# Tuning a nanobody against L-rhamnose mutarotase

L-rhamnose mutarotase is a bacterial enzyme that interconverts the two anomers of the sugar L-rhamnose.

Target sequence: MIQKAFKMKLFEGKEEEYKKRHNEIWPDLVKELKSHGTSKYLIFYDKDTNILFSYIEMENEELWDEIAETDACKKWWAFMKDIMETNPDNSPISVELSNVFNLK

Starting nanobody: QVQLVESGGGLVQAGGSLRLSCAASGFTFSIIAMRWYRQAPGKEREWVAAIIWSSGSTYYADSVKGRFTISRDNAKNTVYLQMNSLKPEDTAVYYCNVFIKDSSGKHSRYWGQGTQVTVSA

This is the structural model for those sequences.
Amino acid sequence: MIQKAFKMKLFEGKEEEYKKRHNEIWPDLVKELKSHGTSKYLIFYDKDTNILFSYIEMENEELWDEIAETDACKKWWAFMKDIMETNPDNSPISVELSNVFNLK
Amino acid sequence: QVQLVESGGGLVQAGGSLRLSCAASGFTFSIIAMRWYRQAPGKEREWVAAIIWSSGSTYYADSVKGRFTISRDNAKNTVYLQMNSLKPEDTAVYYCNVFIKDSSGKHSRYWGQGTQVTVSA
């Protein structure tokens, strides 16, 4: 199982809208995540900085990368871009975080 | 190139069971994942189940979870779909899909021709 963490930036004042959209996550996106071996996906928010922190467990990086090519993912990115910082292709601007400790 | 051969479809009464098989063959390749999809008349193709080849981990669409079981025979490059407690809404053409990595490191996806499953009330 591969573990990755990222940080992203939410626009000021958008926490409740972010929560709402994810509580209403599209079934087609969930199907892509599952069919590509995504087993856990958590997102945390720091309101003082507007930083979102994601933690993801995935079976395989190649399958994870293929999600970005799906129609469901591209539509979700376009839907979300009005409330967060994004690249020109609508993907979230994100920075991968280093894992510095695992308690086993 | 990779070829997929599906089998096991047919007509069954509601509440019954069927077992689908799909064998992958062809040139040298490493299987990353195999998946089942289905397409009912007038609807879009939908994902049903997936198995990750290296780990054997399984994933299911909510509509089939608890009723369908995906499994594999690693030595035969074959995936199975055990379908129990079948309902009329499970009626569809079922397609096998494989995601592979060839000896040059190139990724490709292949589809079978499909096998019909018909569940009568």
């Amino acid at each position: 199982m591969i573990q990755k963490a990222f940080k992203m930036k939410l626009f000021e004042g958008k926490e409740e809208e972010y929560k709402k959209r994810h509580n209403e996550i599209w079934p087609d996106l969930v199907k892509e995540l599952k069919s590509h071996g995504t087993s856990k996906y958590l997102i945390f928010y720091d309101k003082d900085t507007n930083i979102l922190f994601s933690y993801i467990e995935m079976e395989n990086e190649e399958l994870w990368d293929e999600i970005a090519e799906t129609d469901a993912c591209k539509k979700w990115w376009a839907f979300m871009k009005d409330i967060m910082e994004t690249n020109p292709d609508n993907s979230p601007i994100s920075v991968e975080l280093s894992n510095v400790f695992n308690l086993k | 190139q990779v070829q997929l051969v599906e089998s096991g479809g047919g007509l069954v009464q509601a509440g019954g069971s069927l077992r689908l098989s799909c064998a992958a063959s062809g040139f040298t390749f490493s299987i990353i994942a195999m998946r089942w999809y289905r397409q009912a008349p007038g609807k879009e193709r939908e994902w049903v189940a997936a198995i990750i080849w290296s780990s054997g981990s399984t994933y299911y669409a909510d509509s089939v979870k608890g009723r369908f079981t995906i499994s594999r025979d690693n030595a035969k490059n074959t995936v199975y779909l055990q379908m129990n407690s079948l309902k009329p809404e499970d009626t569809a053409v079922y397609y096998c899909n494989v995601f592979i990595k060839d000896s040059s490191g190139k990724h490709s996806r292949y589809w079978g021709q499909g096998t019909q499953v018909t569940v009568s009330a």

Numbering runs sequentially along each chain rather than following an antibody scheme. The site spans two helical stretches of the target and their neighboring loops. One stretch carries Asp28, Lys31, Lys34, Ser35 and His36, followed by Gly37. The other, just after loop residues Glu59 and Asn60, sets Leu63 among the acidic Glu62, Asp65, Glu66 and Glu69.

Every structure and outcome here is computed, not measured in an assay. Each mutant is compared with its parent, the best design so far.

## I32Q

The nanobody's Ile32, in CDR1, rests against target Leu63. In the I32Q variant, the predicted interaction is greatly weakened, and no reliable pose emerges. A polar amide is probably a poor partner for leucine.

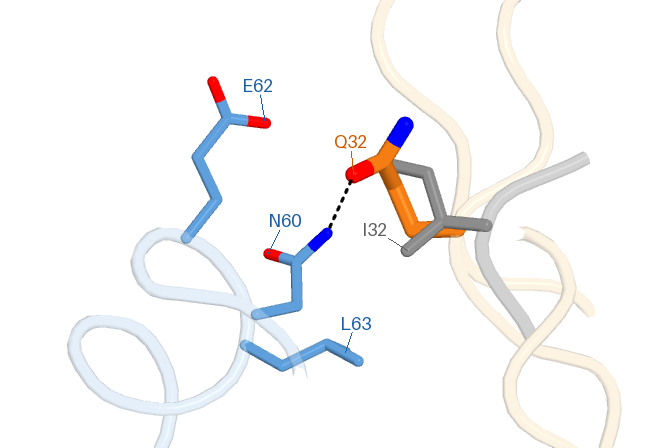
I32Q near target Asn60, Glu62 and Leu63, with the old side chain gray, the new one orange and target residues blue. Each close-up shows one of several predicted models, with close polar atoms joined by dashes; the discussion ignores those that don't recur across predictions.

## A50Q/I52N/Y59K/H107R

In CDR2, Ala50 grazes target Ser35 and Ile52 leans on target Glu59. Binder Tyr59 hydrogen-bonds to that glutamate and covers target Lys34, Gly37 and Ser39, while CDR3's His107 hydrogen-bonds to target Glu62.

The combination is predicted to be very unfavorable for binding and yields no dependable complex. Losing the nonpolar surfaces at 52 and 59 may matter, but no substitution is isolated.

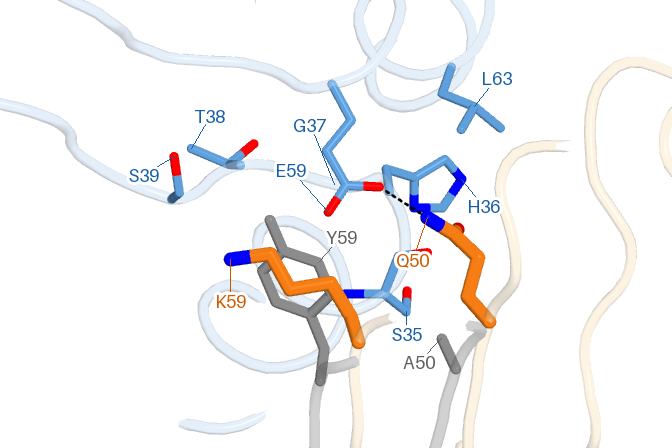
Y59K and A50Q near target Ser35, Gly37 and Glu59.

## R109N

Arg109, in CDR3, lies against target Glu66 and forms a salt bridge with it. R109N seems to help predicted binding, and this mutant becomes the parent.

Asn109 holds the same glutamate through a hydrogen bond, so a charge appears unnecessary here. The contacts do not explain the gain.

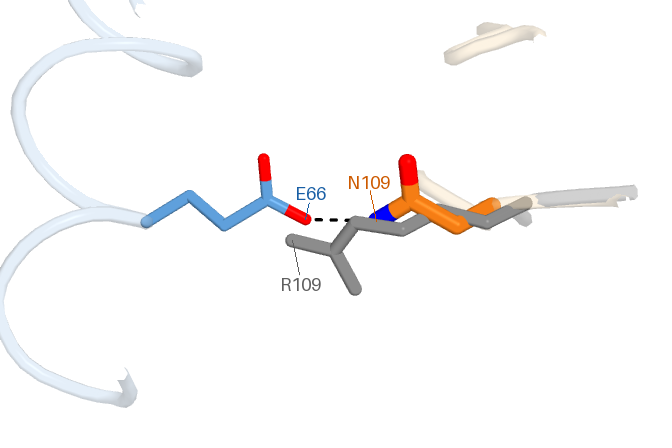
R109N beside target Glu66.

## R35Y/Y59H/F99L/N109F

In the new parent, CDR1's Arg35 hydrogen-bonds to the backbone of target Ser35 and pairs with target Glu66. CDR3's Phe99 contacts target Glu62, Leu63 and Glu66, while binder Tyr59 and Asn109 bond to target Glu59 and Glu66, respectively.

The modelled interaction is much weaker, with no convincing pose. Removing two polar partners of Glu66 at once is one possible cause.

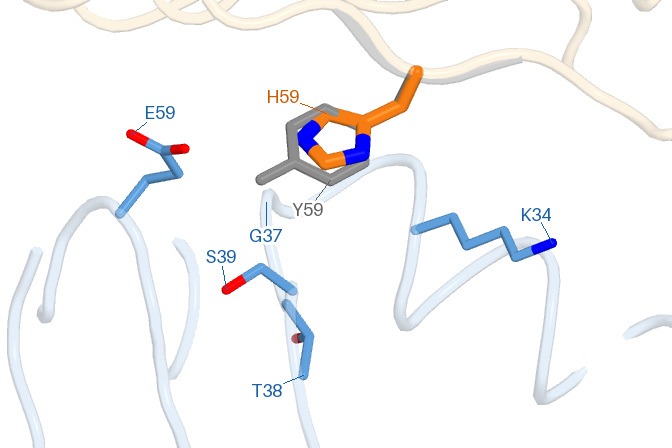
Y59H near target Lys34, Gly37 and Glu59.

## R35T/Y59A

This pair replaces the binder arginine linking target Ser35 and Glu66, and the tyrosine lying over target Gly37. It is strongly unfavorable for predicted binding, and the complex cannot be placed reliably. Both replacements are probably too short to reach the old partners.

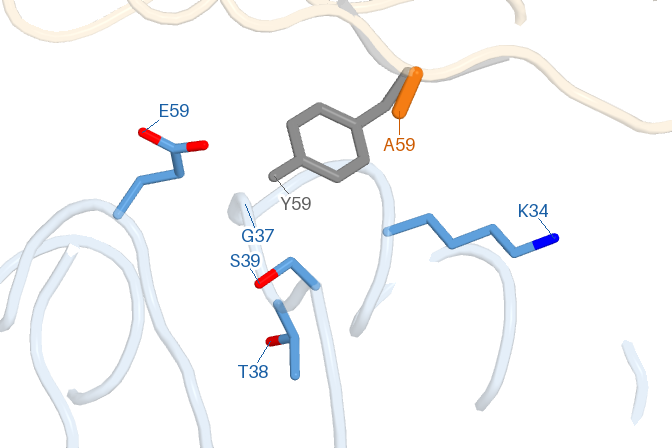
Y59A near target Lys34, Gly37 and Glu59.

## I32R/I52L/F99Y/H107Y

Binder Ile32 touches target Asn60 and Leu63, Ile52 touches Glu59, and Phe99 and His107 both meet Glu62. Together these substitutions seem to hurt predicted binding badly, leaving no trustworthy pose. Putting arginine beside Leu63 would echo I32Q, though the other changes may contribute.

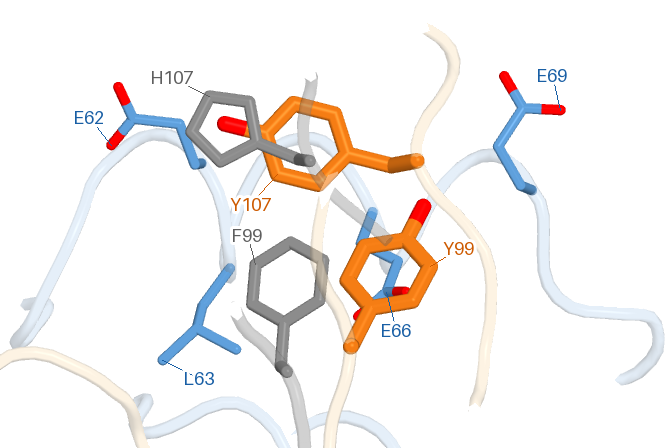
F99Y and H107Y near target Glu62, Leu63 and Glu66.

## R35L/F99R

Binder Arg35 and Phe99 both contact target Glu66, and this mutant effectively swaps their charged and hydrophobic roles. The computed interaction is sharply weakened, without a settled pose. An arginine at 99 apparently cannot make up for what is lost, even with glutamates nearby.

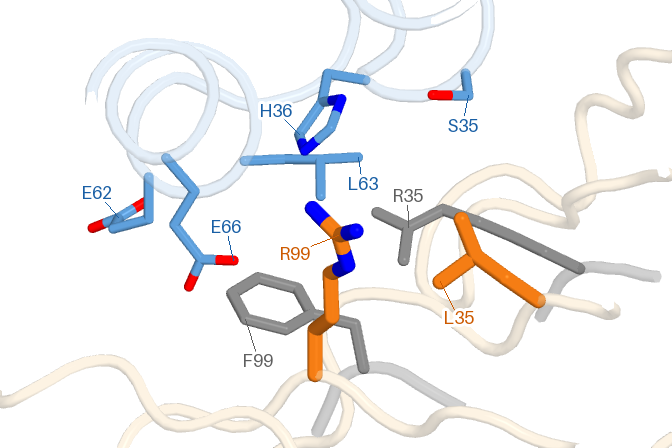
F99R and R35L near target Ser35, Leu63 and Glu66.

## R35H/F99V

The same two binder residues, which between them span target Ser35, Glu62, Leu63 and Glu66, now both shrink. R35H/F99V is expected to be highly unfavorable for binding and gives no credible complex. Histidine lacks arginine's reach and dependable charge, although the valine could share the blame.

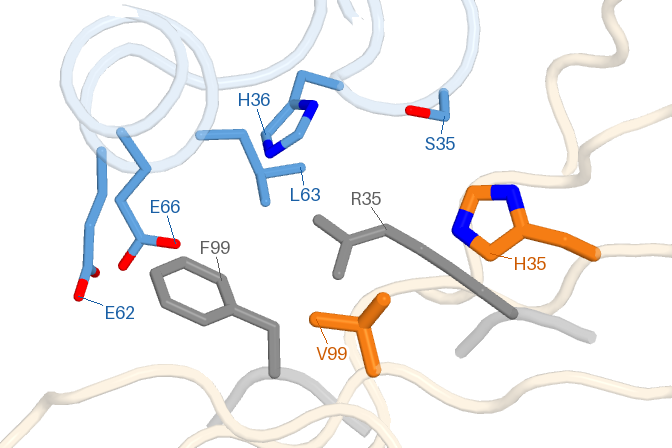
R35H and F99V near target Ser35, Leu63 and Glu66.

## H107Y

The parent's His107 sits against target Glu62. H107Y seems not to matter for predicted binding, so the parent stays. Tyrosine makes the same contact, suggesting that either ring will serve.

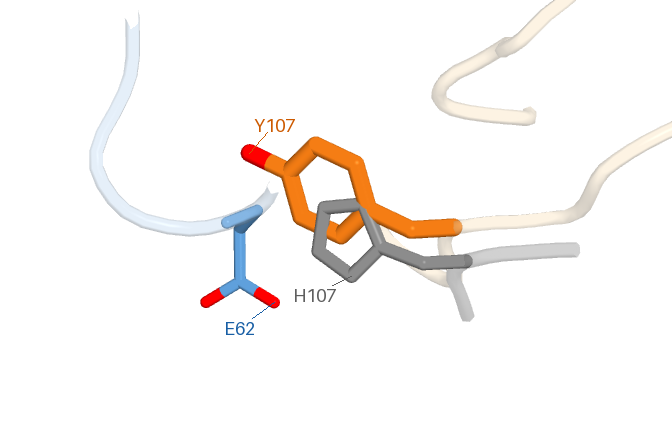
H107Y beside target Glu62.

## I52P/S55D/Y59H/F99Y

Binder Ile52, Ser55 and Tyr59 surround target Glu59, the latter two with hydrogen bonds, while Phe99 lies over target Leu63. The predicted interaction is severely weakened, and no clear pose forms. Aspartate could repel Glu59 and proline could distort CDR2, but their effects cannot be separated.

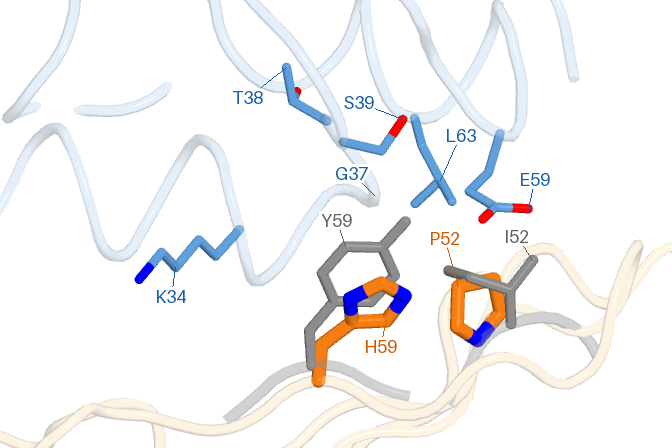
Y59H and I52P near target Gly37, Glu59 and Leu63.

## Y59F/H107Y

Binder Tyr59 loses the hydroxyl available for bonding to target Glu59, and His107, against target Glu62, again becomes tyrosine. The pair is favorable for predicted binding and becomes the parent.

Phe59 now contacts target His36, Gly37, Glu59 and Leu63, and Tyr107 stays on Glu62. The interface shifts too: binder Ile52 gains target Asn60, and Ile32 trades Asn60 for Glu62. In the framework, Glu46 and Trp47 lose target Lys31, while Glu44 approaches the like-charged target Asp28.

Since H107Y alone changes little, Y59F is the likelier source of the gain. Without its hydroxyl, the ring may settle more comfortably toward Leu63.

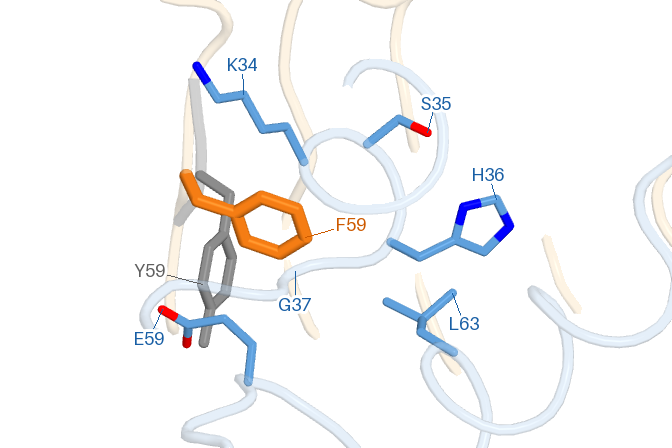
Y59F near target His36, Gly37, Glu59 and Leu63.

## R35I/F59Q

Binder Arg35 now pairs with target Glu66, and Phe59 occupies the patch between target His36 and Leu63. R35I/F59Q seems to do major harm to predicted binding, with no reliable arrangement of the chains. Losing the salt bridge, the aromatic ring or both could account for it.

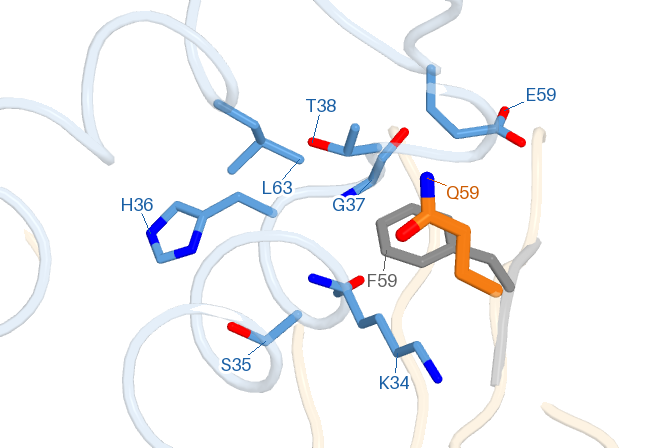
F59Q near target His36, Gly37, Glu59 and Leu63.

## A50G/F99I/S108A/N109R

Binder Ala50 and Ser108 make no consistent target contact. Phe99 covers target Glu62, Leu63 and Glu66, and Asn109 hydrogen-bonds to Glu66. In this variant the modelled interaction is strengthened, and all four substitutions carry forward.

Ile99 touches only Glu66, Arg109 restores its salt bridge there, and Gly50 and Ala108 still have no steady partner. Target Glu62 gains a salt bridge from binder Lys101 and a backbone hydrogen bond from Tyr107. A smaller residue at 99 may let CDR3 sit closer to the acidic helix, but no single change can take the credit.

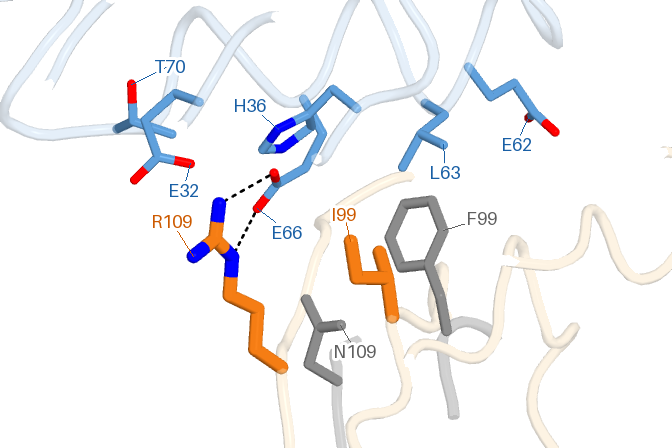
F99I and N109R near target Glu62, Leu63 and Glu66.

## I52Y

Binder Ile52 nestles against target Glu59 and Asn60. I52Y is predicted to be very unfavorable for binding, and the pose becomes uncertain. The large ring probably does not fit against this loop.

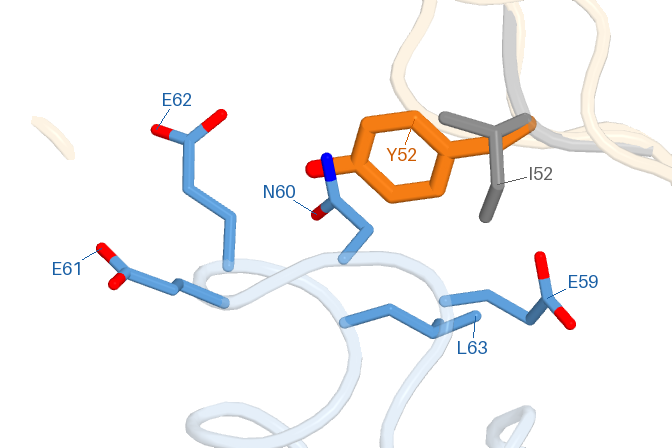
I52Y near target Glu59 and Asn60.

## R35E/T58H

In this parent, binder Arg35 hydrogen-bonds to the backbone of target Ser35, and CDR2's Thr58 only brushes target Glu59. The pair seems to hurt predicted binding.

Glu35 makes only glancing contact with target Ser35 and Leu63, while His58 remains marginal. R35E is the likelier cause, since glutamate cannot replace arginine as a hydrogen-bond donor and adds negative charge near an acidic surface.

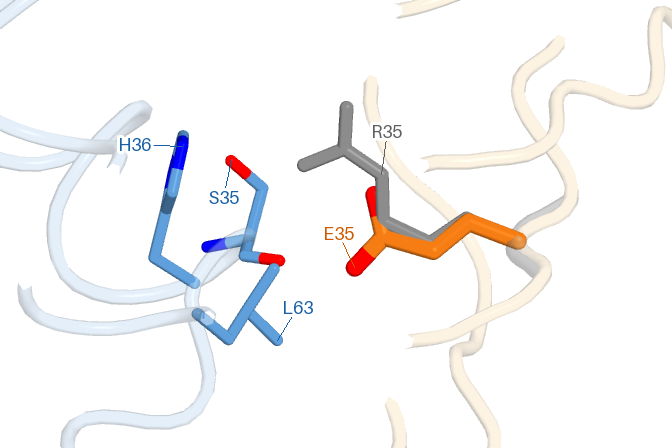
R35E near target Ser35, His36 and Leu63.

## I32V/I52P

Binder Ile32 contacts target Glu62 and Leu63, and Ile52 contacts Glu59 and Asn60. With both replaced, the computed interaction is far weaker and no firm pose remains. Valine may fall short of Leu63, or proline may reshape CDR2.

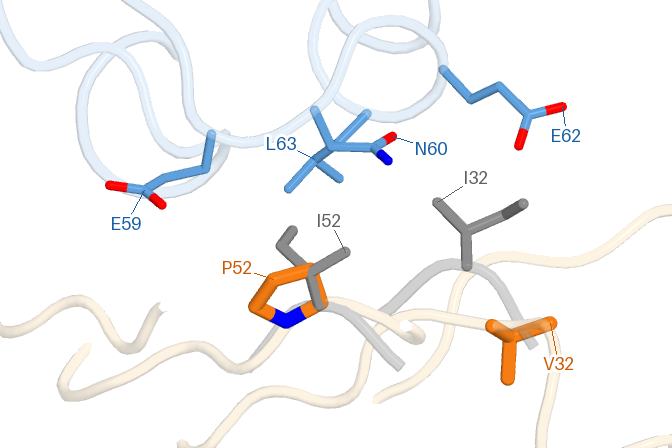
I52P and I32V near target Glu59, Asn60, Glu62 and Leu63.

## The best design

The best design comes from the A50G/F99I/S108A/N109R mutant. It differs from the start by A50G/Y59F/F99I/H107Y/S108A, with position 109 back at arginine. Its interface is confidently modelled, and its predicted binding is far better than the starting nanobody's.

Final sequence: QVQLVESGGGLVQAGGSLRLSCAASGFTFSIIAMRWYRQAPGKEREWVAGIIWSSGSTFYADSVKGRFTISRDNAKNTVYLQMNSLKPEDTAVYYCNVIIKDSSGKYARYWGQGTQVTVSA

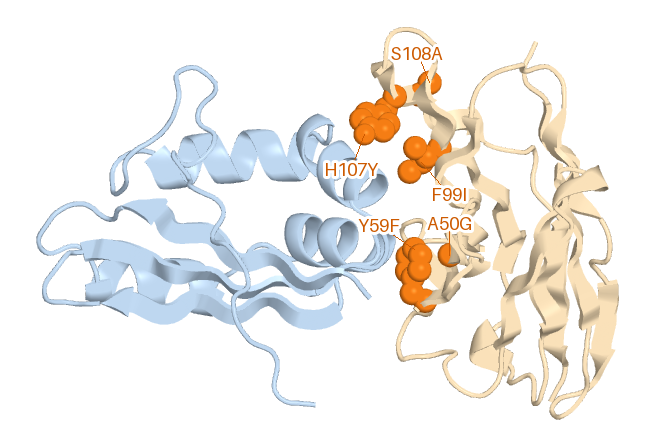
The final complex, with the target pale blue, the binder pale orange and side chains that differ from the start as orange spheres.

## What this target wants

The predictions favor nonpolar cover for target Leu63, supplied by binder Ile32, Ala33 and Phe59. The ring at 59 also reaches target His36 and Gly37 and needs no hydroxyl. Binder Ile52 suits the target's Glu59–Asn60 loop, and framework Trp47 rests on target Lys34 and Ser35.

Around that core, they favor positive charges and hydrogen-bond donors. Binder Arg35 bonds to the backbone of target Ser35, Lys101 and Tyr107 hold Glu62, and Arg109 pairs with Glu66. CDR3 has some latitude: histidine or tyrosine works at 107 and, depending on the background, so do asparagine or arginine at 109 and phenylalanine or isoleucine at 99.

The predictions argue most directly against a polar residue such as glutamine at binder position 32 and a bulky ring at 52. Every mutant that replaces Arg35 or removes the six-membered ring at 59 also fares worse, although those changes always come with others.